The starting design was a 63-residue minibinder that lay across its target, the enamine deaminase RidA from Alphaproteobacteria, mainly by way of its second strand.

Target: MKSRSLVVPAELFDSRQYGFAQVAVVSTPLGRAVHVSGQVAWDADQNIVGPGDVGRQLEKSLDNLAAALASVGATLDQVGALSLYIRQSHIGEGKAISAALRAKFGDNPPCATWIGVTSLADEQFLIEVEPSVVFLDSGTTKTSP

Starting design: LKLVTVAAVDIFKIVGNRKTLVDLVDFINDDGSVEEFIAEFLAENGSADDYDIQIDYVDRYVD

The predicted pose of the binder on its target:
Amino acid sequence: MKSRSLVVPAELFDSRQYGFAQVAVVSTPLGRAVHVSGQVAWDADQNIVGPGDVGRQLEKSLDNLAAALASVGATLDQVGALSLYIRQSHIGEGKAISAALRAKFGDNPPCATWIGVTSLADEQFLIEVEPSVVFLDSGTTKTSP
Amino acid sequence: LKLVTVAAVDIFKIVGNRKTLVDLVDFINDDGSVEEFIAEFLAENGSADDYDIQIDYVDRYVD
């Protein structure tokens, strides 16, 4: 594999129109690494889900992350860490944010960093979720039958 | 662990302008096994036009 292959998930809007990929697979000596763009509370038609509601937006952003991972056969359980970029107006809504994380991850949460930001790409986005590098299971390694 | 060159085969399914990863296999020896695997995959899964099959020779740690 050259440096990276792009994945274009059917369940997400096609981000290539904006100059970026939703998902990329990179081959390394340790296996296939997966990179996923930060996810926001858009549906596939770019409609906002949960206007004004950071907990609902985090839930939708995590559903979008799960769909991105599924496009390469991965799951949320394989994510080691998340960065949460939270619009400053809603940084104080930690109970809603924690509740959405607990609902999605249960007793196996990733590491997480919560960062207050002035703005996100659209004024209606209250939170964006960026996963760390995810490795796919290597699949089958074969030594010629 | 030992670092060896493998034939890394990734198979993407194409639906319209969308593309998803549907299979991956590493082959430590490329003595025709890659071609046989691809032929068997297509025999079971349909036309080559529906897939983007990538073969790359990369160094990989193996047991």

All structures were modelled, and every effect on binding was a computed judgement of the interface, with nothing measured.

At one end of that strand, binder R18 and K19 met the target loop running from V8 to D14. In the middle, binder L21 rested on target V72, and at the far end binder D26 and I28 paired backbones with target T140 and K142. Binder D10 and D26 both formed salt bridges with target R32, while binder R60 and Y61, on the third strand, held the target loop around P29. Each round applied its swaps to the binder template, meaning the best design so far.

Round 1, combining R18Q, K19H and L21V, underperformed the template in silico. Binder R18 had reached target D14 and hydrogen-bonded to the backbone of target P9 and L12, whereas the shorter glutamine only leaned on target P9 and A10. The other swaps kept their backbone bonds, so the lost arginine was a plausible cause.

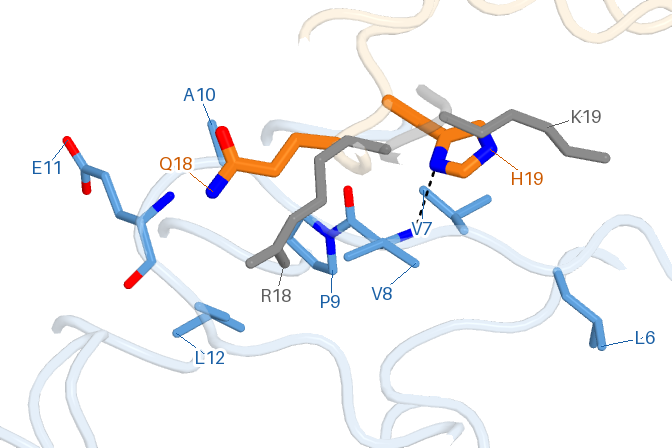
R18Q and K19H beside target V8, P9, A10 and L12, with old side chains gray, new ones orange and target residues blue. Dashes in these pictures mark polar contacts in a single prediction; the discussion ignores those that don't recur across predictions.

Round 2 paired D10H with R60K and was predicted to bind far worse. The binder could not be placed reliably. Histidine removed a negative charge facing target R32, and lysine lacked the branched head with which binder R60 had bonded to target S27, T28 and G31. Either loss could have mattered.

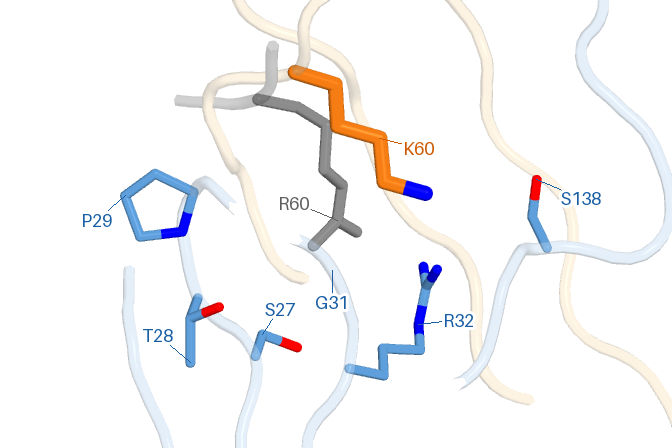
R60K near target S27, T28, G31 and R32.

In round 3, T20H, L21I and Y61V were predicted to impair binding. The second-strand swaps preserved their contacts with target S71 and V72. Valine kept the backbone bond to target P29 but did not cover target L30 as the tyrosine had, and binder R60 lost its bond to target G31. That suggested a looser hold on this loop.

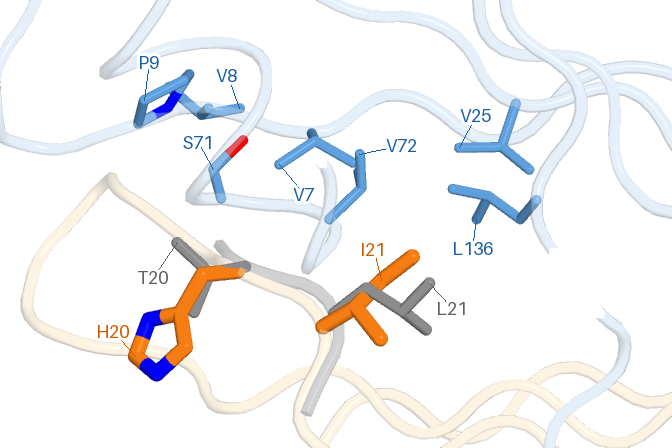
T20H and L21I near target S71 and V72.

Round 4 introduced K19Q, L21S and D26T, and underperformed badly in silico. No dependable pose emerged. Threonine could not replace the salt bridge from binder D26 to target R32, and serine offered little hydrophobic surface to target V72, so two supports may have gone together.

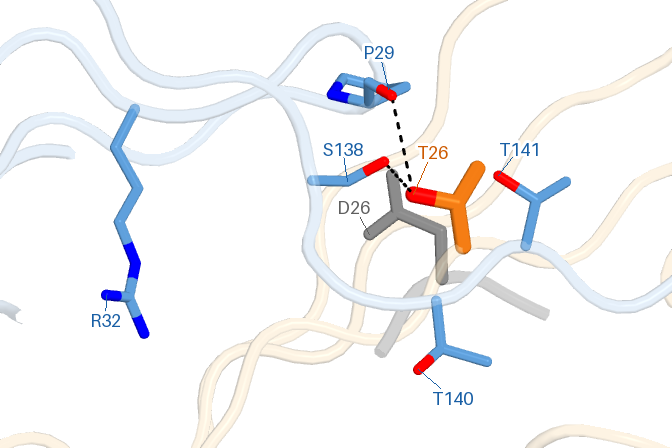
D26T beside target R32, T140 and T141.

Round 5 changed the same positions with K19R, L21K and D26E, and was also predicted to bind far worse. Its placement was uncertain. Glutamate kept the acid but lengthened its reach, perhaps spoiling the geometry at target R32, while lysine brought charge to a position that had faced nonpolar target V72.

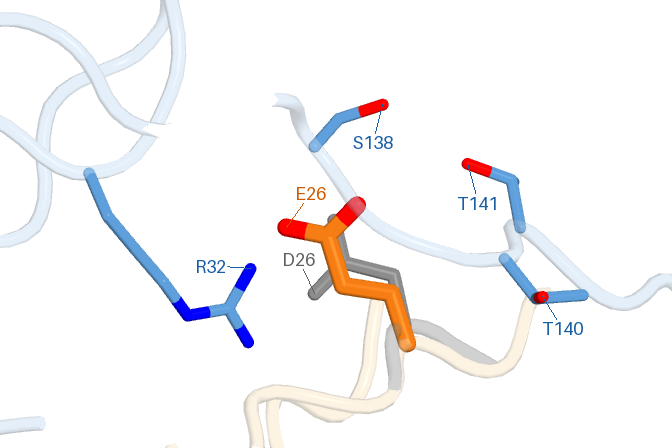
D26E laid onto the earlier pose, near target R32, T140 and T141.

D10E, K19S and L24K, in round 6, were predicted to impair binding severely, and the complex had no convincing arrangement. Binder L24 had nestled against target R32, L136 and S138. A lysine there might have repelled that arginine, just as the longer acid at binder position 10 altered the approach to it.

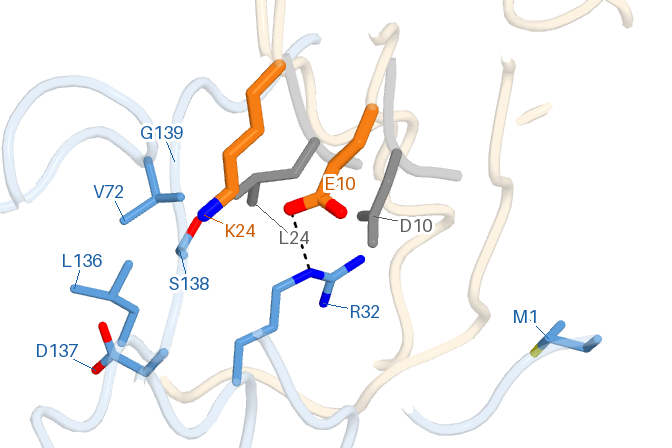
L24K and D10E around target R32, L136 and S138.

Round 7, with D10S and D56E, underperformed in silico, and its pose was unreliable. Binder D56 had only grazed target M1 and K2, so the removal of the first-strand charge facing target R32 seemed the likelier explanation.

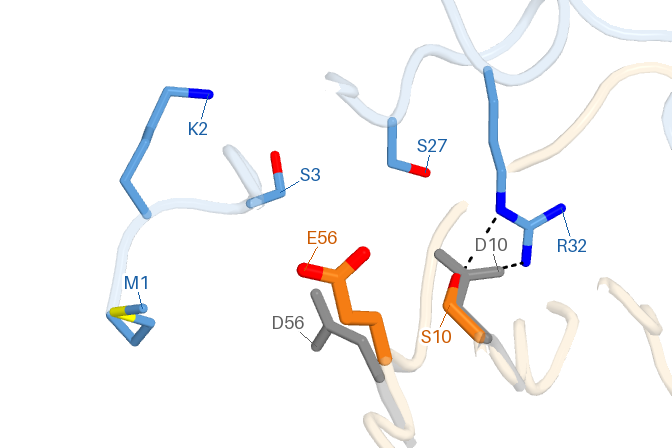
D56E and D10S near target M1, K2 and R32.

Round 8 brought K19W, V25S and D31Q, and outperformed the template in silico. Binder K19 had offered only a backbone bond to target V8. Tryptophan kept it, spread against target L6, V8 and R16, and hydrogen-bonded to the target L6 backbone. Binder position 25 traded packing on target K142 for a backbone bond to target R32, while binder position 31 let go of target S144. The broad indole ring plausibly supplied the gain, although it was not tested alone. All three swaps entered the template.

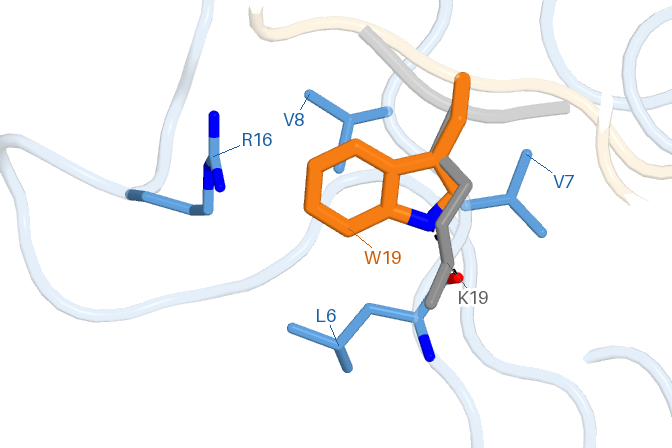
K19W beside target L6, V8 and R16.

Round 9 applied D10Q, D23Q and Y61T to this new template and was predicted to bind far worse. No trustworthy contacts could be read. Binder D23 had been marginal, but neutral glutamine at binder position 10 could not form a salt bridge with target R32, and threonine lacked the ring that had covered target P29 and L30.

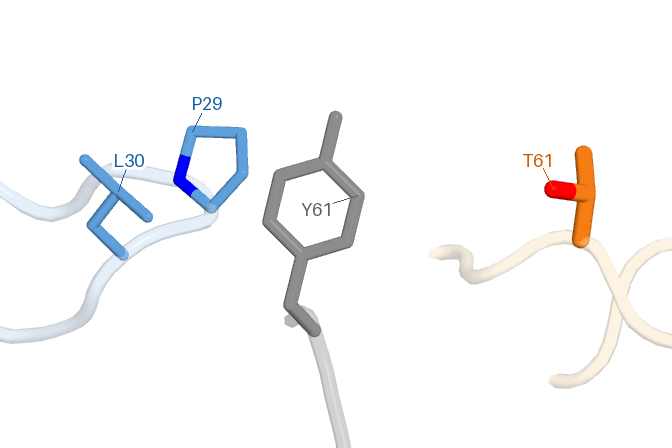
Y61T laid onto the earlier pose, beside target P29 and L30.

In round 10, D10M, L24I and R60E underperformed by a wide margin in silico, leaving the binding mode unresolved. Binder R60 had sat near the like charge of target R32, so an acid might have seemed suitable. However, glutamate could not donate the arginine's hydrogen bonds to target S27 and T28, and D10M removed a salt bridge at the same time.

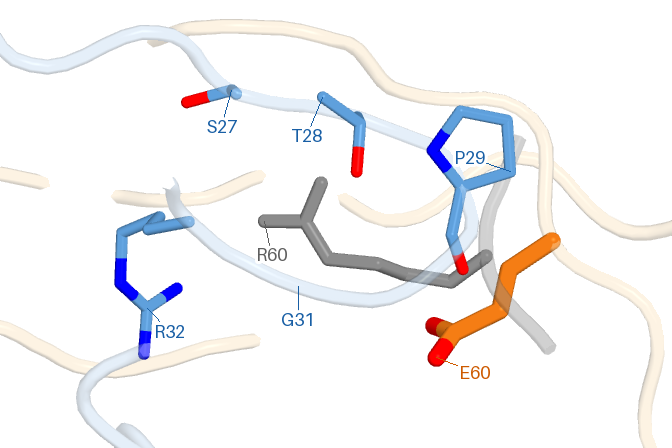
R60E near target S27, T28 and R32.

R18S and L24V were predicted to impair binding in round 11. Valine still touched target R32, but serine retained only target A10 from the arginine's network. Neighbouring binder N17 and W19 both lost hold of target R16, and the tryptophan's bond to target L6 disappeared. The long arginine may therefore have steadied this whole end of the strand.

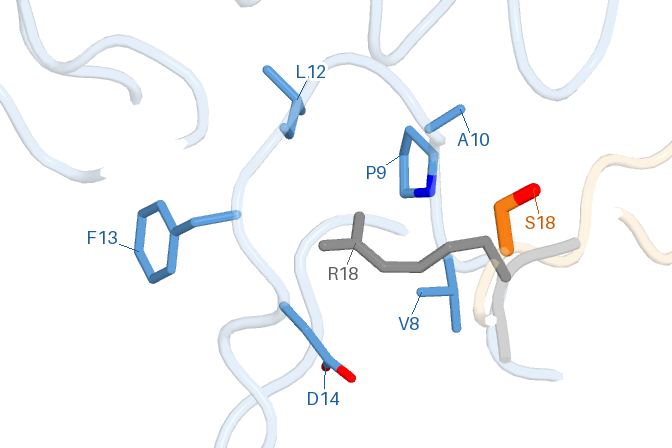
R18S beside target V8, A10, L12 and D14.

Round 12 tried V22L and D59S, which were predicted to impair binding sharply. The binder had no clear seat. Binder V22 had only brushed target K142 and T143, and binder D59 was equally peripheral to target T28 and P29, so the contacts did not explain the result.

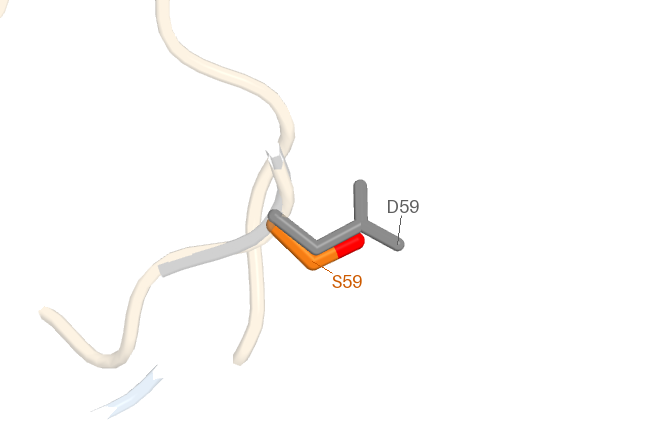
D59S, with no target residue near enough to be drawn.

With L24Y and S25G, round 13 was predicted to bind better. In the template, binder L24 had rested only on target R32. Tyrosine extended that packing to target L136 and G139, hydrogen-bonded to the target D137 backbone and paired its own backbone with target T140. A ring with a polar tip appeared well suited to this mix of side chains and exposed backbone. Glycine kept the backbone bond to target R32 and may have eased the fit, though the two effects were not separated. Both swaps were carried forward.

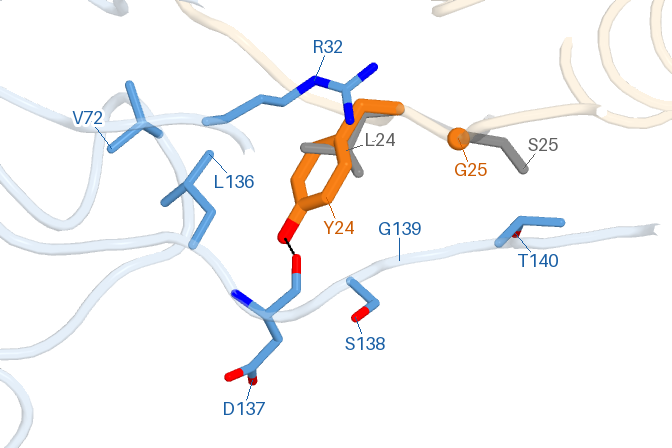
L24Y and S25G among target R32, L136, D137, G139 and T140.

Round 14 combined D10E, F27Y and D56G, and underperformed heavily in silico, with no credible pose. In the template, binder F27 lay on target T140 and K142, and binder D56 had come to bond with target M1. Glycine removed that side chain, tyrosine added a hydroxyl to accommodate, and glutamate lengthened a partner of target R32. Any of these could have contributed.

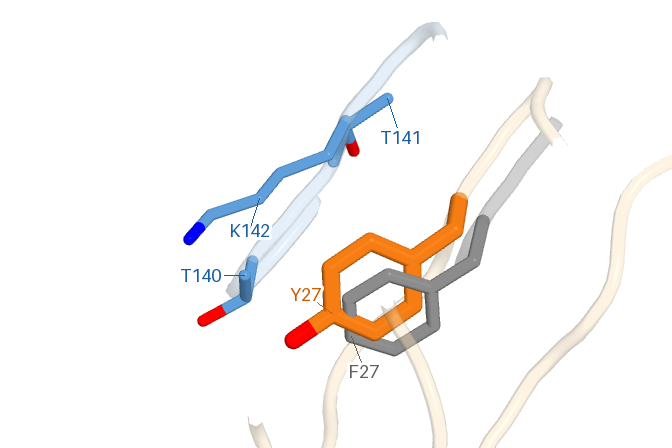
F27Y laid onto the earlier pose, beside target T140, T141 and K142.

Round 15, carrying R18L and R60K, was predicted to bind far worse and could not be positioned with confidence. Leucine could reproduce neither the hydrogen bonds of binder R18 nor the salt bridge it now made with target D14. Lysine kept the charge at binder position 60, but perhaps not the bonding geometry.

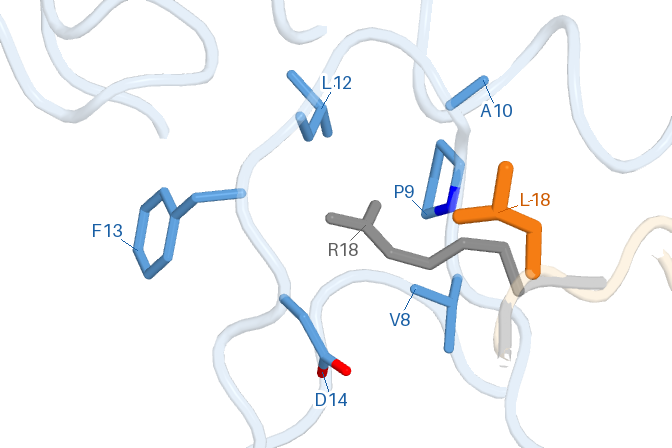
R18L near target P9, A10, L12 and D14.

In round 16, F12P and D59N were predicted to impair binding greatly. Both positions had been at the fringe, and little changed beyond binder T20 leaving target P9 and binder V58 meeting target M1. The contacts gave no clear reason, though proline, lacking a backbone hydrogen-bond donor, may have disturbed the binder's first strand.

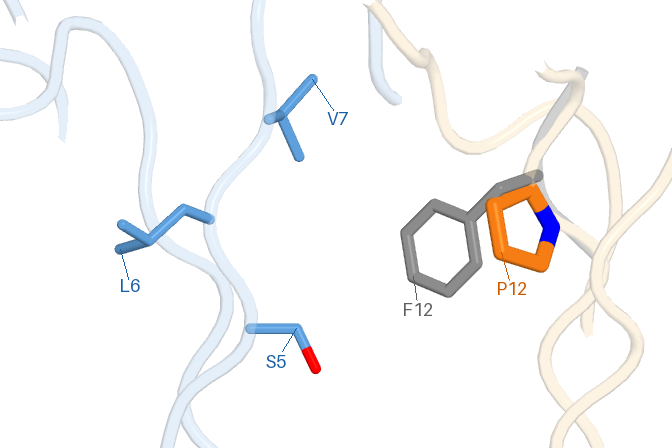
F12P near target S5, L6 and V7.

Round 17 made W19Q and G25V, and strongly underperformed in silico. Glutamine preserved the hydrogen bonds to target L6 and V8 but lost the tryptophan's packing against target L6, V8 and R16. Valine touched target K142 and gave up the backbone bond to target R32. This fitted a preference for a large ring at binder position 19, a small residue at 25, or both.

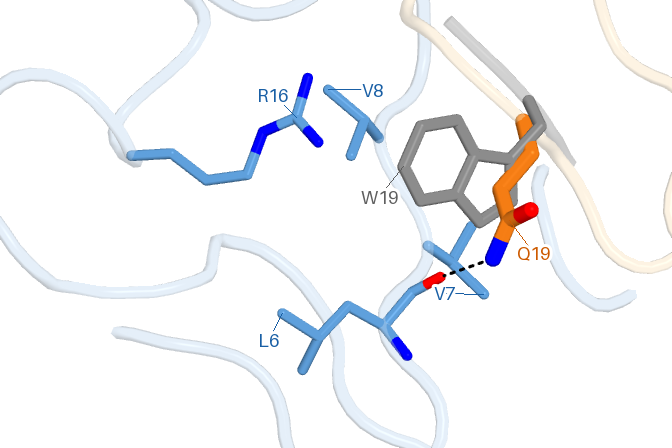
W19Q beside target L6, V8 and R16.

A8F, I28M and D59E, in round 18, were predicted to bind far worse than the template. Where the small alanine had hardly reached the target, phenylalanine pressed on target S27, G31 and R32, apparently displacing binder R60, which lost its hold on target S27, T28 and G31. Methionine also lacked the isoleucine's backbone bond to target K142 and its packing on target T143. Binder position 59 stayed peripheral.

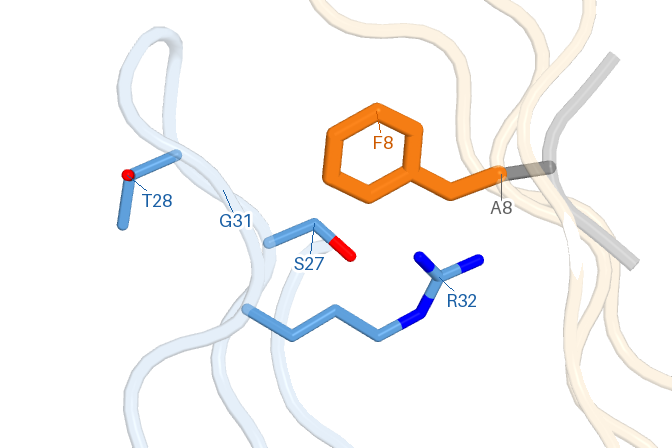
A8F near target S27, G31 and R32.

The best design overall came from round 13. It differed from the start by K19W, L24Y, V25G and D31Q, had a confidently modelled interface, and was predicted to bind far better.

Final design: LKLVTVAAVDIFKIVGNRWTLVDYGDFINDQGSVEEFIAEFLAENGSADDYDIQIDYVDRYVD

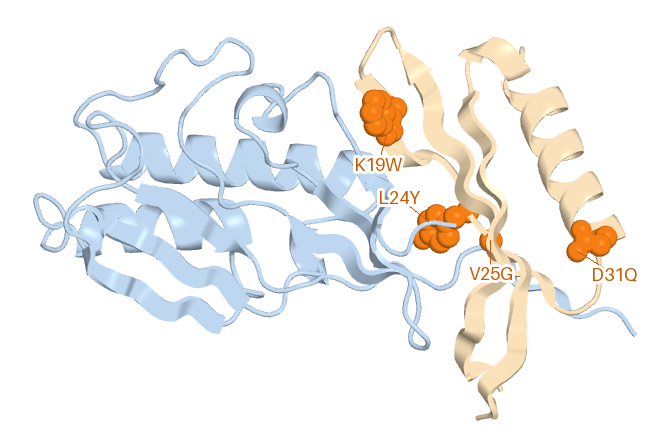
The final complex, with the target pale blue, the binder pale orange and side chains that differ from the start as orange spheres.

The predictions favored a second strand anchored by aromatic side chains: tryptophan at binder position 19 against target L6, V8 and R16, and tyrosine at binder position 24 against target R32 and L136. Each arrived alongside a smaller residue at binder position 25. They also favored keeping arginine at binder position 18 for the target loop around D14, leucine at binder position 21 for target V72, and aspartates at binder positions 10 and 26 for target R32. Binder F27 and I28 lined the target strand around K142, while binder R60 and Y61 supplied hydrogen bonds and a ring to the target loop around P29.

The cautions all came from combined swaps. The predictions disfavored neutralizing or even lengthening either aspartate, replacing either arginine, and shrinking the rings at binder positions 19 and 61. They also went against serine or lysine at binder position 21, lysine at 24, bulk at 8 and proline in the first strand.